Scientist: The binder covers a patch of a Pseudomonadota flavin reductase where loops, strands and helices meet. The target sequence is MTATSMSFVPFDQRQLRDVLGTFVTGVTVVTTRDADGVAHGVTVNAFSSVSLEPPLILWSQAIASRSYPAFRDSPRFAVNILAHDQIGLSQHFARSREDKFHGIAHHCGLGEVPILEGVAAHLECVQVAAYPGGDHVVYIGRVERIGRSGRAPLAFGHGEYQVVRAAQAVQAAQAAQAA

The starting design, a 66-residue minibinder, is SEGLTPDEYFEEFQKLLEKIREKYPGFSEELIEDYFDLIEFLAQMGQSRTFEEVEELAEEFFKENQ

Co-folded model of the target and the binder:
């Protein structure tokens, strides 16, 4: 091995964000209730399955979020997978300035954690691990209860909300139009 | 964030936001909070900004909203 530094192709933060943006995701609102009984919710797209047995998921919270202490300290959370027509709800929970649940339709799940109405699906979780990840914390949750409405999900990619359609249906519709 | 625990990072970021609030006193609390909401939204949707970028964007944001 040489004593010289290894060369690499540099990138800046903007280039990294652009590359990451090509990975289209769903949109979630992660909810909890803290020890003082205050409900919190935060819009994130950093959600993924981890395991089916045991049933595990992950999500990542930006440490810059003002709700960081609430999620850090709460033993339970819910992942609310937003439906295609819930951009307004996504934008609402992206703000952190005040009680987010006034006027928002929801019910309480396990541990009194809010579950948002009208979502495509939800997962009720116990936090089982947290890992520092630079400017984020990665939380692992064990899934205890789920629900699904059958509604089409909201997507996010290239810094914008997106419509999800099956690729074959789009191709069939384009072929019919050309004919 | 390298060398900082998550809690230390959170505290340092809150100090940065207060520095920005103090640097732009001629703007409404609502507009300042709109900027903070933008930064948090970007961070949570995979579009994080560095501490330096947050300061640079604040100058541009408030210039455009005079």
């Amino acid at each position: 091995m040489t004593a010289t530094s290894m060369s690499f192709v540099p990138f800046d933060q903007r280039q990294l964000r652009d590359v990451l943006g090509t990975f289209v995701t769903g949109v979630t609102v992660v909810t909890t209730r803290d020890a003082d009984g205050v409900a919190h919710g935060v819009t994130v797209n950093a959600f993924s399955s981890v395991s089916l047995e045991p049933p595990l998921i992950l999500w990542s919270q930006a440490i810059a979020s003002r709700s960081y202490p609430a999620f850090r300290d709460s033993p339970r959370f819910a992942v609310n997978i937003l439906a295609h027509d819930q951009i307004g709800l996504s934008q609402h929970f992206a703000r952190s300035r005040e009680d987010k649940f006034h006027g928002i339709a929801h019910h309480c799940g396990l541990g009194e954690v809010p579950i948002l109405e009208g979502v495509a699906a939800h997962l009720e979780c116990v936090q089982v691990a947290a890992y520092p990840g630079g400017d984020h914390v990665v939380y692992i949750g064990r899934v205890e209860r789920i629900g699904r409405s059958g509604r089409a999900p909201l997507a996010f990619g290239h810094g914008e909300y997106q419509v999800v359609r099956a690729a074959q249906a789009v191709q069939a519709a384009q072929a019919a139009q050309a004919a | 964030s390298e060398g900082l625990t998550p809690d230390e990072y959170f505290e340092e970021f809150q100090k940065l936001l207060e520095k920005i609030r103090e640097k732009y006193p001629g703007f409404s609390e609502e507009l300042i909070e709109d900027y903070f909401d933008l930064i948090e939204f970007l961070a949570q949707m995979g579009q994080s900004r560095t501490f330096e970028e947050v300061e640079e964007l604040a100058e541009e944001f408030f210039k455009e909203n005079q």

What is that surface like?

Colleague: It mixes nonpolar side chains, including the target's V44, I63, Y68 and F156, with arginines such as R17, R66, R72 and R97. All structures and effects on binding here are computed, not measured.

Scientist: What does E40R do, in the binder's second helix?

Colleague: It is predicted to be severely damaging. The glutamate lies against the target's S65, forms a salt bridge with R66 and hydrogen-bonds to S96. With arginine, no reliable binding arrangement emerges. Trading attraction to R66 for repulsion may be more than this starting sequence can absorb.

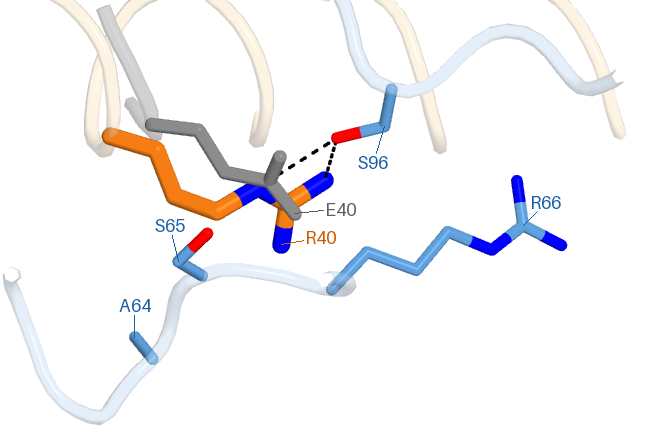
E40R is shown with target residues A64, S65, R66 and S96 in blue, the old side chain in gray and the new one in orange. The close-ups each come from a single predicted structure, whose polar contacts are dashed; only those that persist from model to model count as bonds in the text.

Scientist: And R49H, in the loop after that helix?

Colleague: The prediction is that it is tolerated, with no real change. Both side chains rest against the target's R17, but the mostly neutral histidine avoids putting positive charges together. The binder's E40 also gains a hydrogen bond to the backbone of target R66. Neither yields a clear benefit, so the starting design stays.

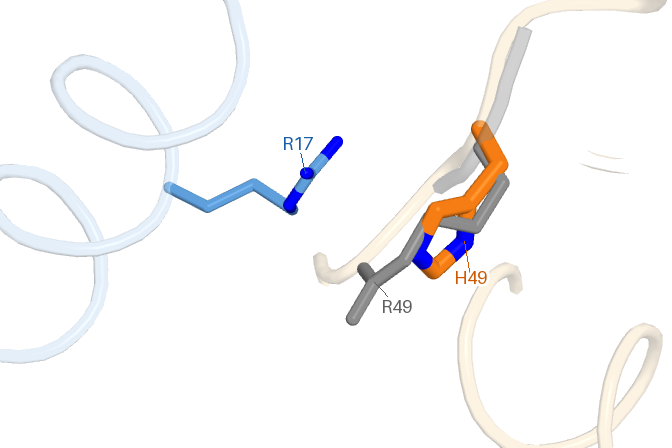
R49H is shown beside the target's R17.

Scientist: How does M45L fare, in the second helix?

Colleague: It is predicted to be damaging. Methionine nestles against the target's V44, N45 and F156, whereas the leucine candidate has no dependable placement. Both are nonpolar, so shape may matter: leucine is shorter, branched and less able to bend into a recess.

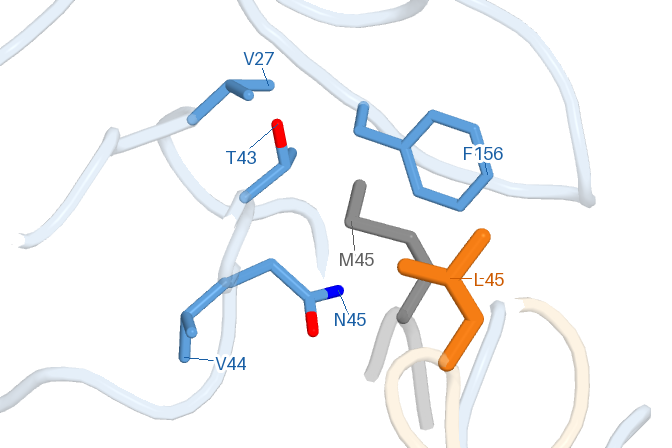
M45L is shown with target residues V27, T43, V44, N45 and F156.

Scientist: What about D34N, earlier in the same helix?

Colleague: Damaging, according to the prediction. The aspartate's salt bridge to the target's R97 becomes a hydrogen bond. Asparagine is nearly the same size and keeps the partner, which suggests the negative charge is what counts.

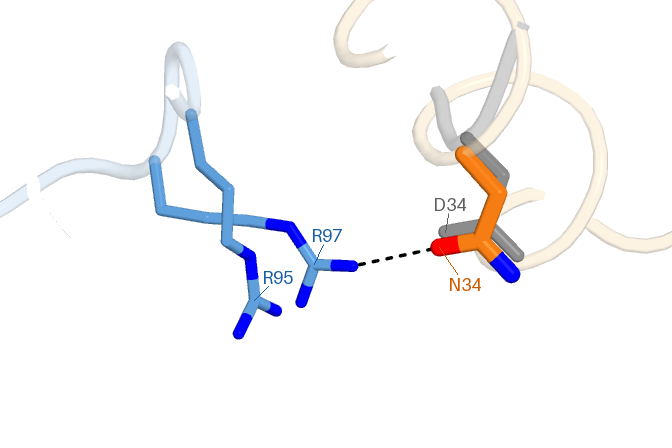
D34N is shown with the target's R95 and R97.

Scientist: What happens with E40K?

Colleague: That candidate is predicted to suffer heavy damage. The glutamate's contacts with target S65, R66 and S96 give way to an uncertain complex. As with arginine, the starting sequence seems to cope poorly with a positive charge here.

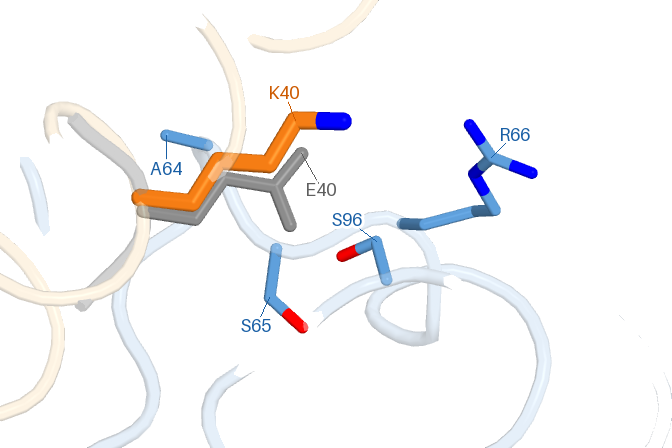
E40K is shown with target residues A64, S65, R66 and S96.

Scientist: And D7V+Y9K, in the first helix?

Colleague: The pair is predicted to be highly damaging. D7 hydrogen-bonds to the target's Y68 and pairs with R72, while Y9 lies against target I63 and D135. Valine cannot make those polar bonds and lysine lacks a flat ring. The candidate cannot be placed reliably, and either substitution could be responsible.

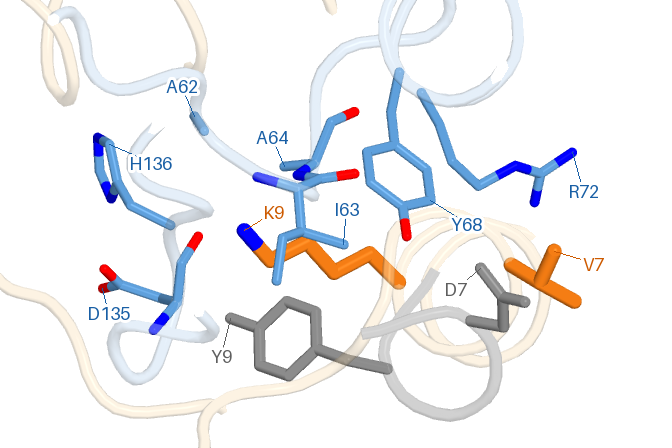
D7V+Y9K is laid onto the earlier design's pose, with target residues A62, I63, A64, Y68, R72, D135 and H136.

Scientist: How does Y9L compare?

Colleague: It is predicted to be tolerated, about level with the start, which remains the best design so far. Leucine keeps the contact with target I63 and loses D135, while the binder's E40 gains a hydrogen bond to the backbone of target R66. Nonpolar contact with I63 appears sufficient, even without a ring.

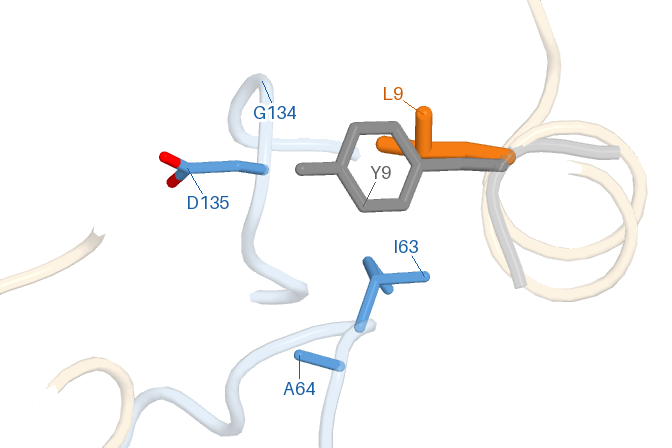
Y9L is shown with target residues I63, A64, G134 and D135.

Scientist: What comes of Y9W+Q44N?

Colleague: This is predicted to be advantageous, and it becomes the best design so far. Tryptophan's broader ring keeps target I63 and D135 and also reaches A64. The binder's Q44 rests against target V42 and A62. Its shorter replacement lies against target V44 and hydrogen-bonds to S65 and the A62 backbone, while its own backbone bonds to that of target N45. The binder's M45 also picks up target T43. Wider nonpolar coverage and better-placed polar groups could both help, but their shares cannot be separated.

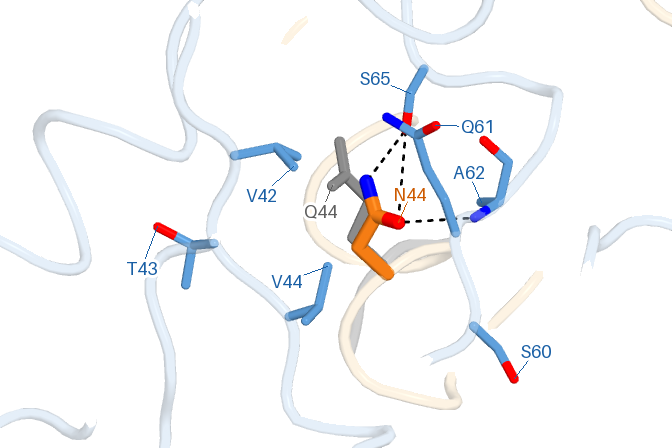
Q44N is shown with target residues V42, T43, V44, S60, Q61, A62 and S65.

Scientist: With those carried forward, what does Q14I do in the first helix?

Colleague: The prediction has it tolerated, with no clear gain, so it is not kept. Either side chain only grazes the target's R66. The binder's F10 and L17 gain contact with R66, and its F13 with target S65, to little effect. Position 14 seems peripheral.

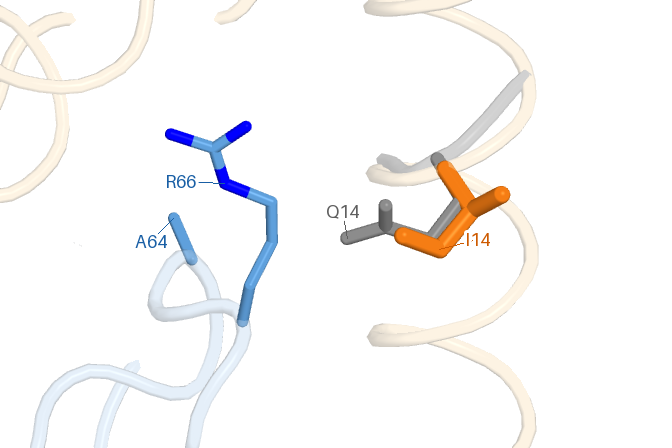
Q14I is shown with the target's A64 and R66.

Scientist: And E40R+R49K?

Colleague: Together they are predicted to be very damaging. R40 lies along target A64, S65 and R66 and hydrogen-bonds to the A64 backbone, but a like-charge encounter replaces the salt bridge to R66. K49 loses the arginine's close fit against target R17 while keeping a positive charge nearby. Repulsion at both sites may contribute.

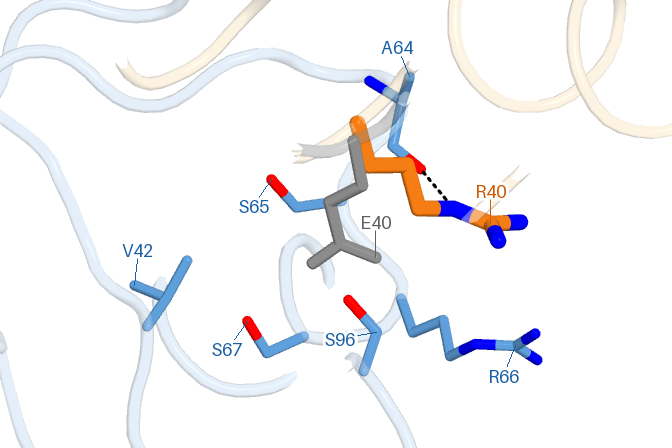
E40R is shown with target residues V42, A64, S65, R66, S67 and S96.

Scientist: What about D7Q?

Colleague: Damage is predicted. Aspartate's salt bridge to target R72 and hydrogen bond to Y68 are reduced to a hydrogen bond with R72. The binder's P6 also loses target Y68, and its N44 loses the bond to target S65. A short, charged side chain probably helps seat the first helix.

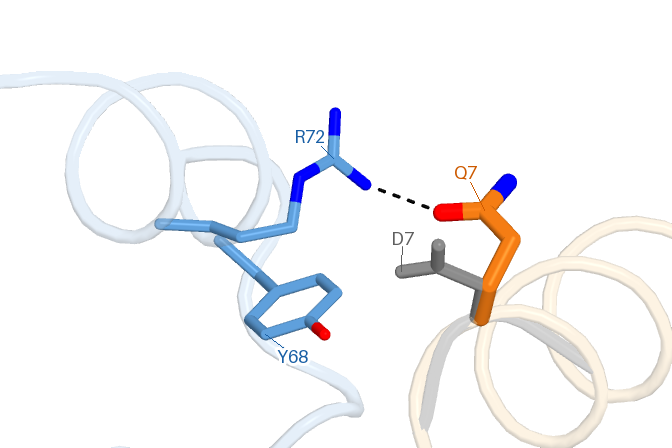
D7Q is shown with the target's Y68 and R72.

Scientist: How does P6M+F10N fare, also in the first helix?

Colleague: It is predicted to be severely damaging. P6 fits against target I63, Y68, P132 and V137, and F10 against I63, Y68 and P69. The candidate has no trustworthy binding position. Replacing a compact ring with a flexible chain, and an aromatic ring with a small amide, plausibly disrupts this nonpolar cluster, though neither is assessed alone.

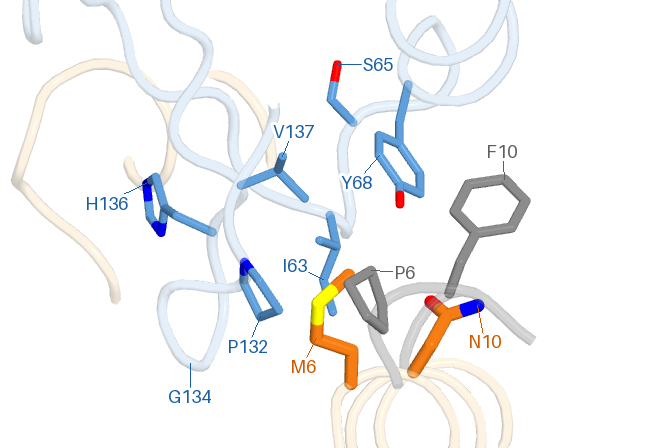
P6M+F10N is shown with target residues I63, S65, Y68, P132, G134, H136 and V137.

Scientist: And P6W+N44Y?

Colleague: The predicted damage is large, and the complex is left uncertain. Proline sits snugly by target I63 and Y68, and asparagine bonds to target S65 and the A62 backbone. Either bulky replacement might crowd its site.

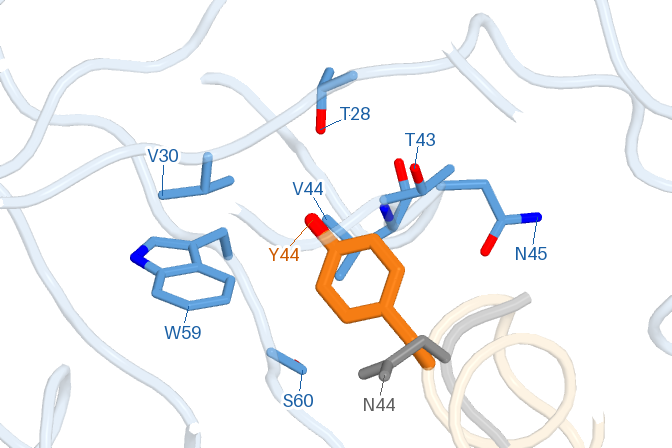
N44Y is laid onto the earlier design's pose, with target residues T28, V30, T43, V44, N45, W59 and S60.

Scientist: What does P6W+E40Y give?

Colleague: A candidate predicted to be badly damaged, with no convincing fit. Tyrosine cannot reproduce the glutamate's salt bridge to target R66, and tryptophan may overfill proline's niche. Every pair that replaces P6 so far fares poorly, but the accompanying substitutions could account for that.

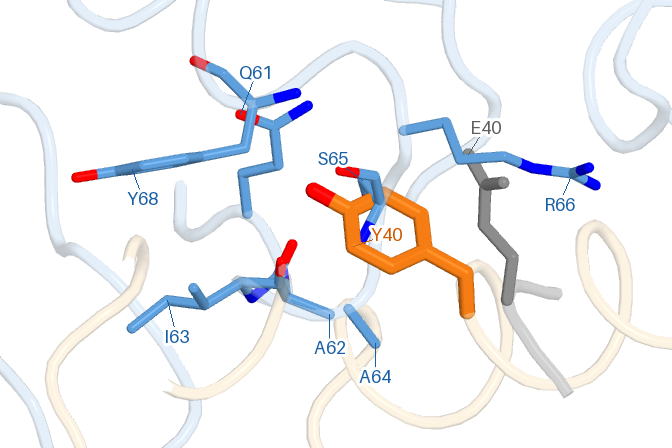
E40Y is laid onto the earlier design's pose, with target residues Q61, A62, I63, A64, S65, R66 and Y68.

Scientist: What about S48D, in the binder's loop?

Colleague: It is predicted to be damaging. The backbone hydrogen bond to target R17 survives, but the new carboxylate sits near the target's D135, and the binder's Q47 loses contact with R17. Repulsion between the acids probably unsettles the loop.

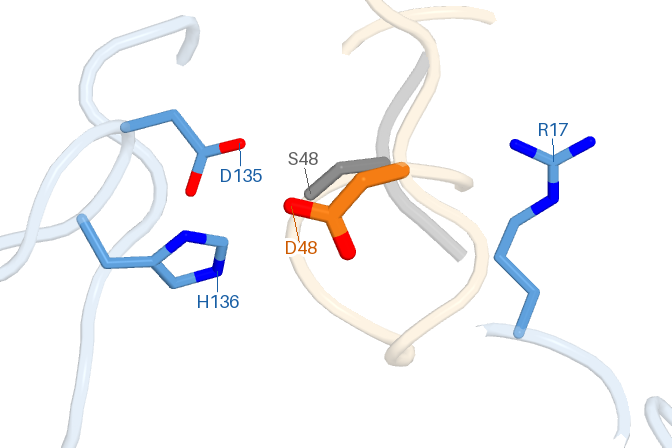
S48D is shown with target residues R17, D135 and H136.

Scientist: And R49H, now alongside W9 and N44?

Colleague: Here it is predicted to be advantageous, making this the best design so far. Histidine stays against the target's R17 without arginine's like charge. That relief may be the benefit, though the contacts do not explain why the same substitution makes no difference in the starting design.

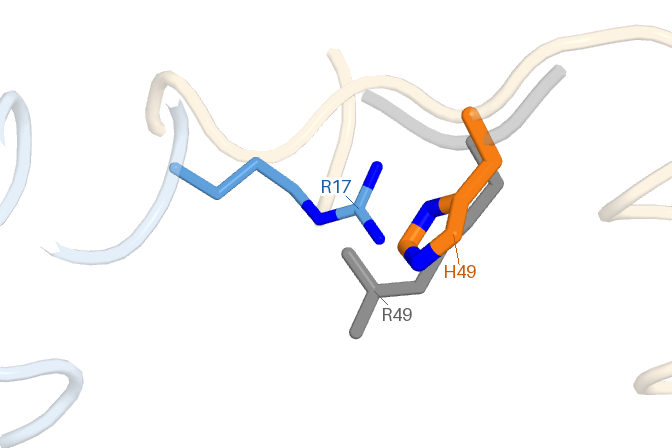
R49H is shown next to the target's R17.

Scientist: From there, what does D37L+N44S do in the second helix?

Colleague: The prediction is for a strongly damaging effect. D37 forms salt bridges with target R66 and R97, touches R95 and hydrogen-bonds to the S96 backbone. Leucine offers no charge or polar side chain, and serine may be too short for asparagine's bonds to target A62 and S65. No reliable complex emerges, so the cause stays open.

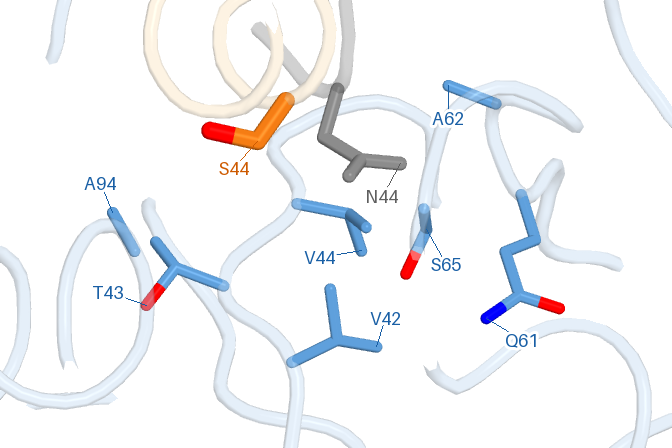
N44S is shown with target residues V42, T43, V44, Q61, A62, S65 and A94.

Scientist: And E40R, with W9, N44 and H49 in place?

Colleague: It is predicted to be advantageous and is kept. Position 40 gives up its salt bridge and backbone bond to target R66 and its bond to S96. Arginine lies along target A64 and S65 and hydrogen-bonds to the A64 backbone, though it remains near R66's like charge. The binder's D37 gains contact and a hydrogen bond with target S96, and its N44 settles against target A62. These gains may outweigh the repulsion. The very poor E40R+R49K candidate differs only at position 49, so context matters, although the contacts do not fully explain the reversal.

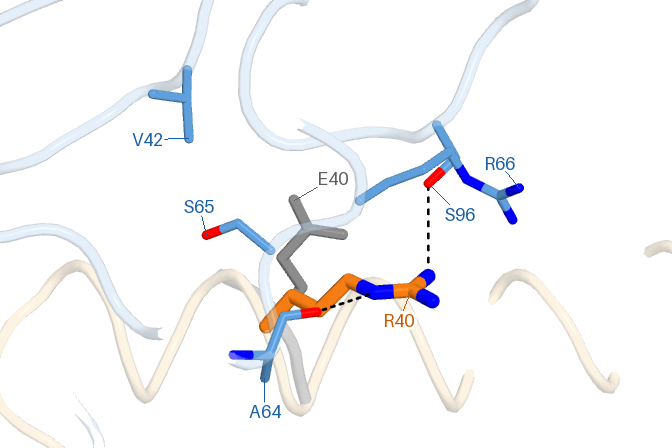
E40R is shown with target residues V42, A64, S65, R66 and S96.

Scientist: Which design is best overall?

Colleague: That one, carrying Y9W+E40R+Q44N+R49H. It is predicted to bind far better than the start, with a confidently modelled interface. Its sequence is SEGLTPDEWFEEFQKLLEKIREKYPGFSEELIEDYFDLIRFLANMGQSHTFEEVEELAEEFFKENQ

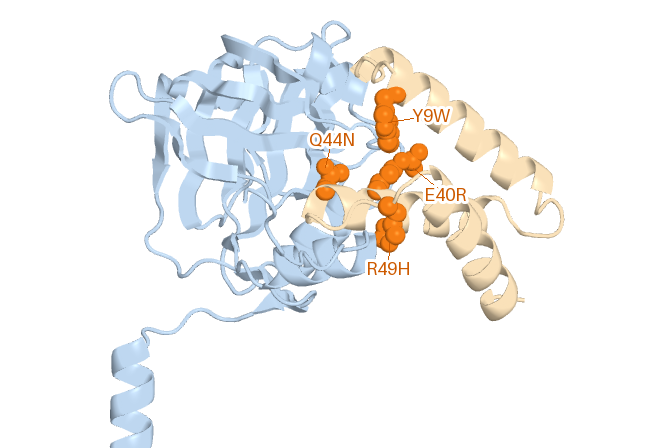
The final complex shows the target in pale blue, the binder in pale orange and the side chains that differ from the start as orange spheres.

Scientist: So what does this target want from a binder?

Colleague: The predictions favor nonpolar cover over the target's I63 and Y68, supplied by the binder's P6, W9 and F10, and a flexible methionine at binder position 45 against target V44 and F156. Asparagine at binder position 44, favored together with W9, supplies hydrogen bonds around target A62 and S65.

They also favor binder acids facing target arginines: D7 by R72, and D34 and D37 by the R95 to R97 stretch. Near target R17, histidine suits binder position 49 and uncharged serine suits 48. Arginine at binder position 40 is favored only with W9, N44 and H49 present.

They weigh against neutralizing the binder's D7 or D34, putting leucine at 45, or placing an acid beside target D135. Bulky replacements at binder positions 6 and 44 also look risky, though that evidence comes only from paired substitutions.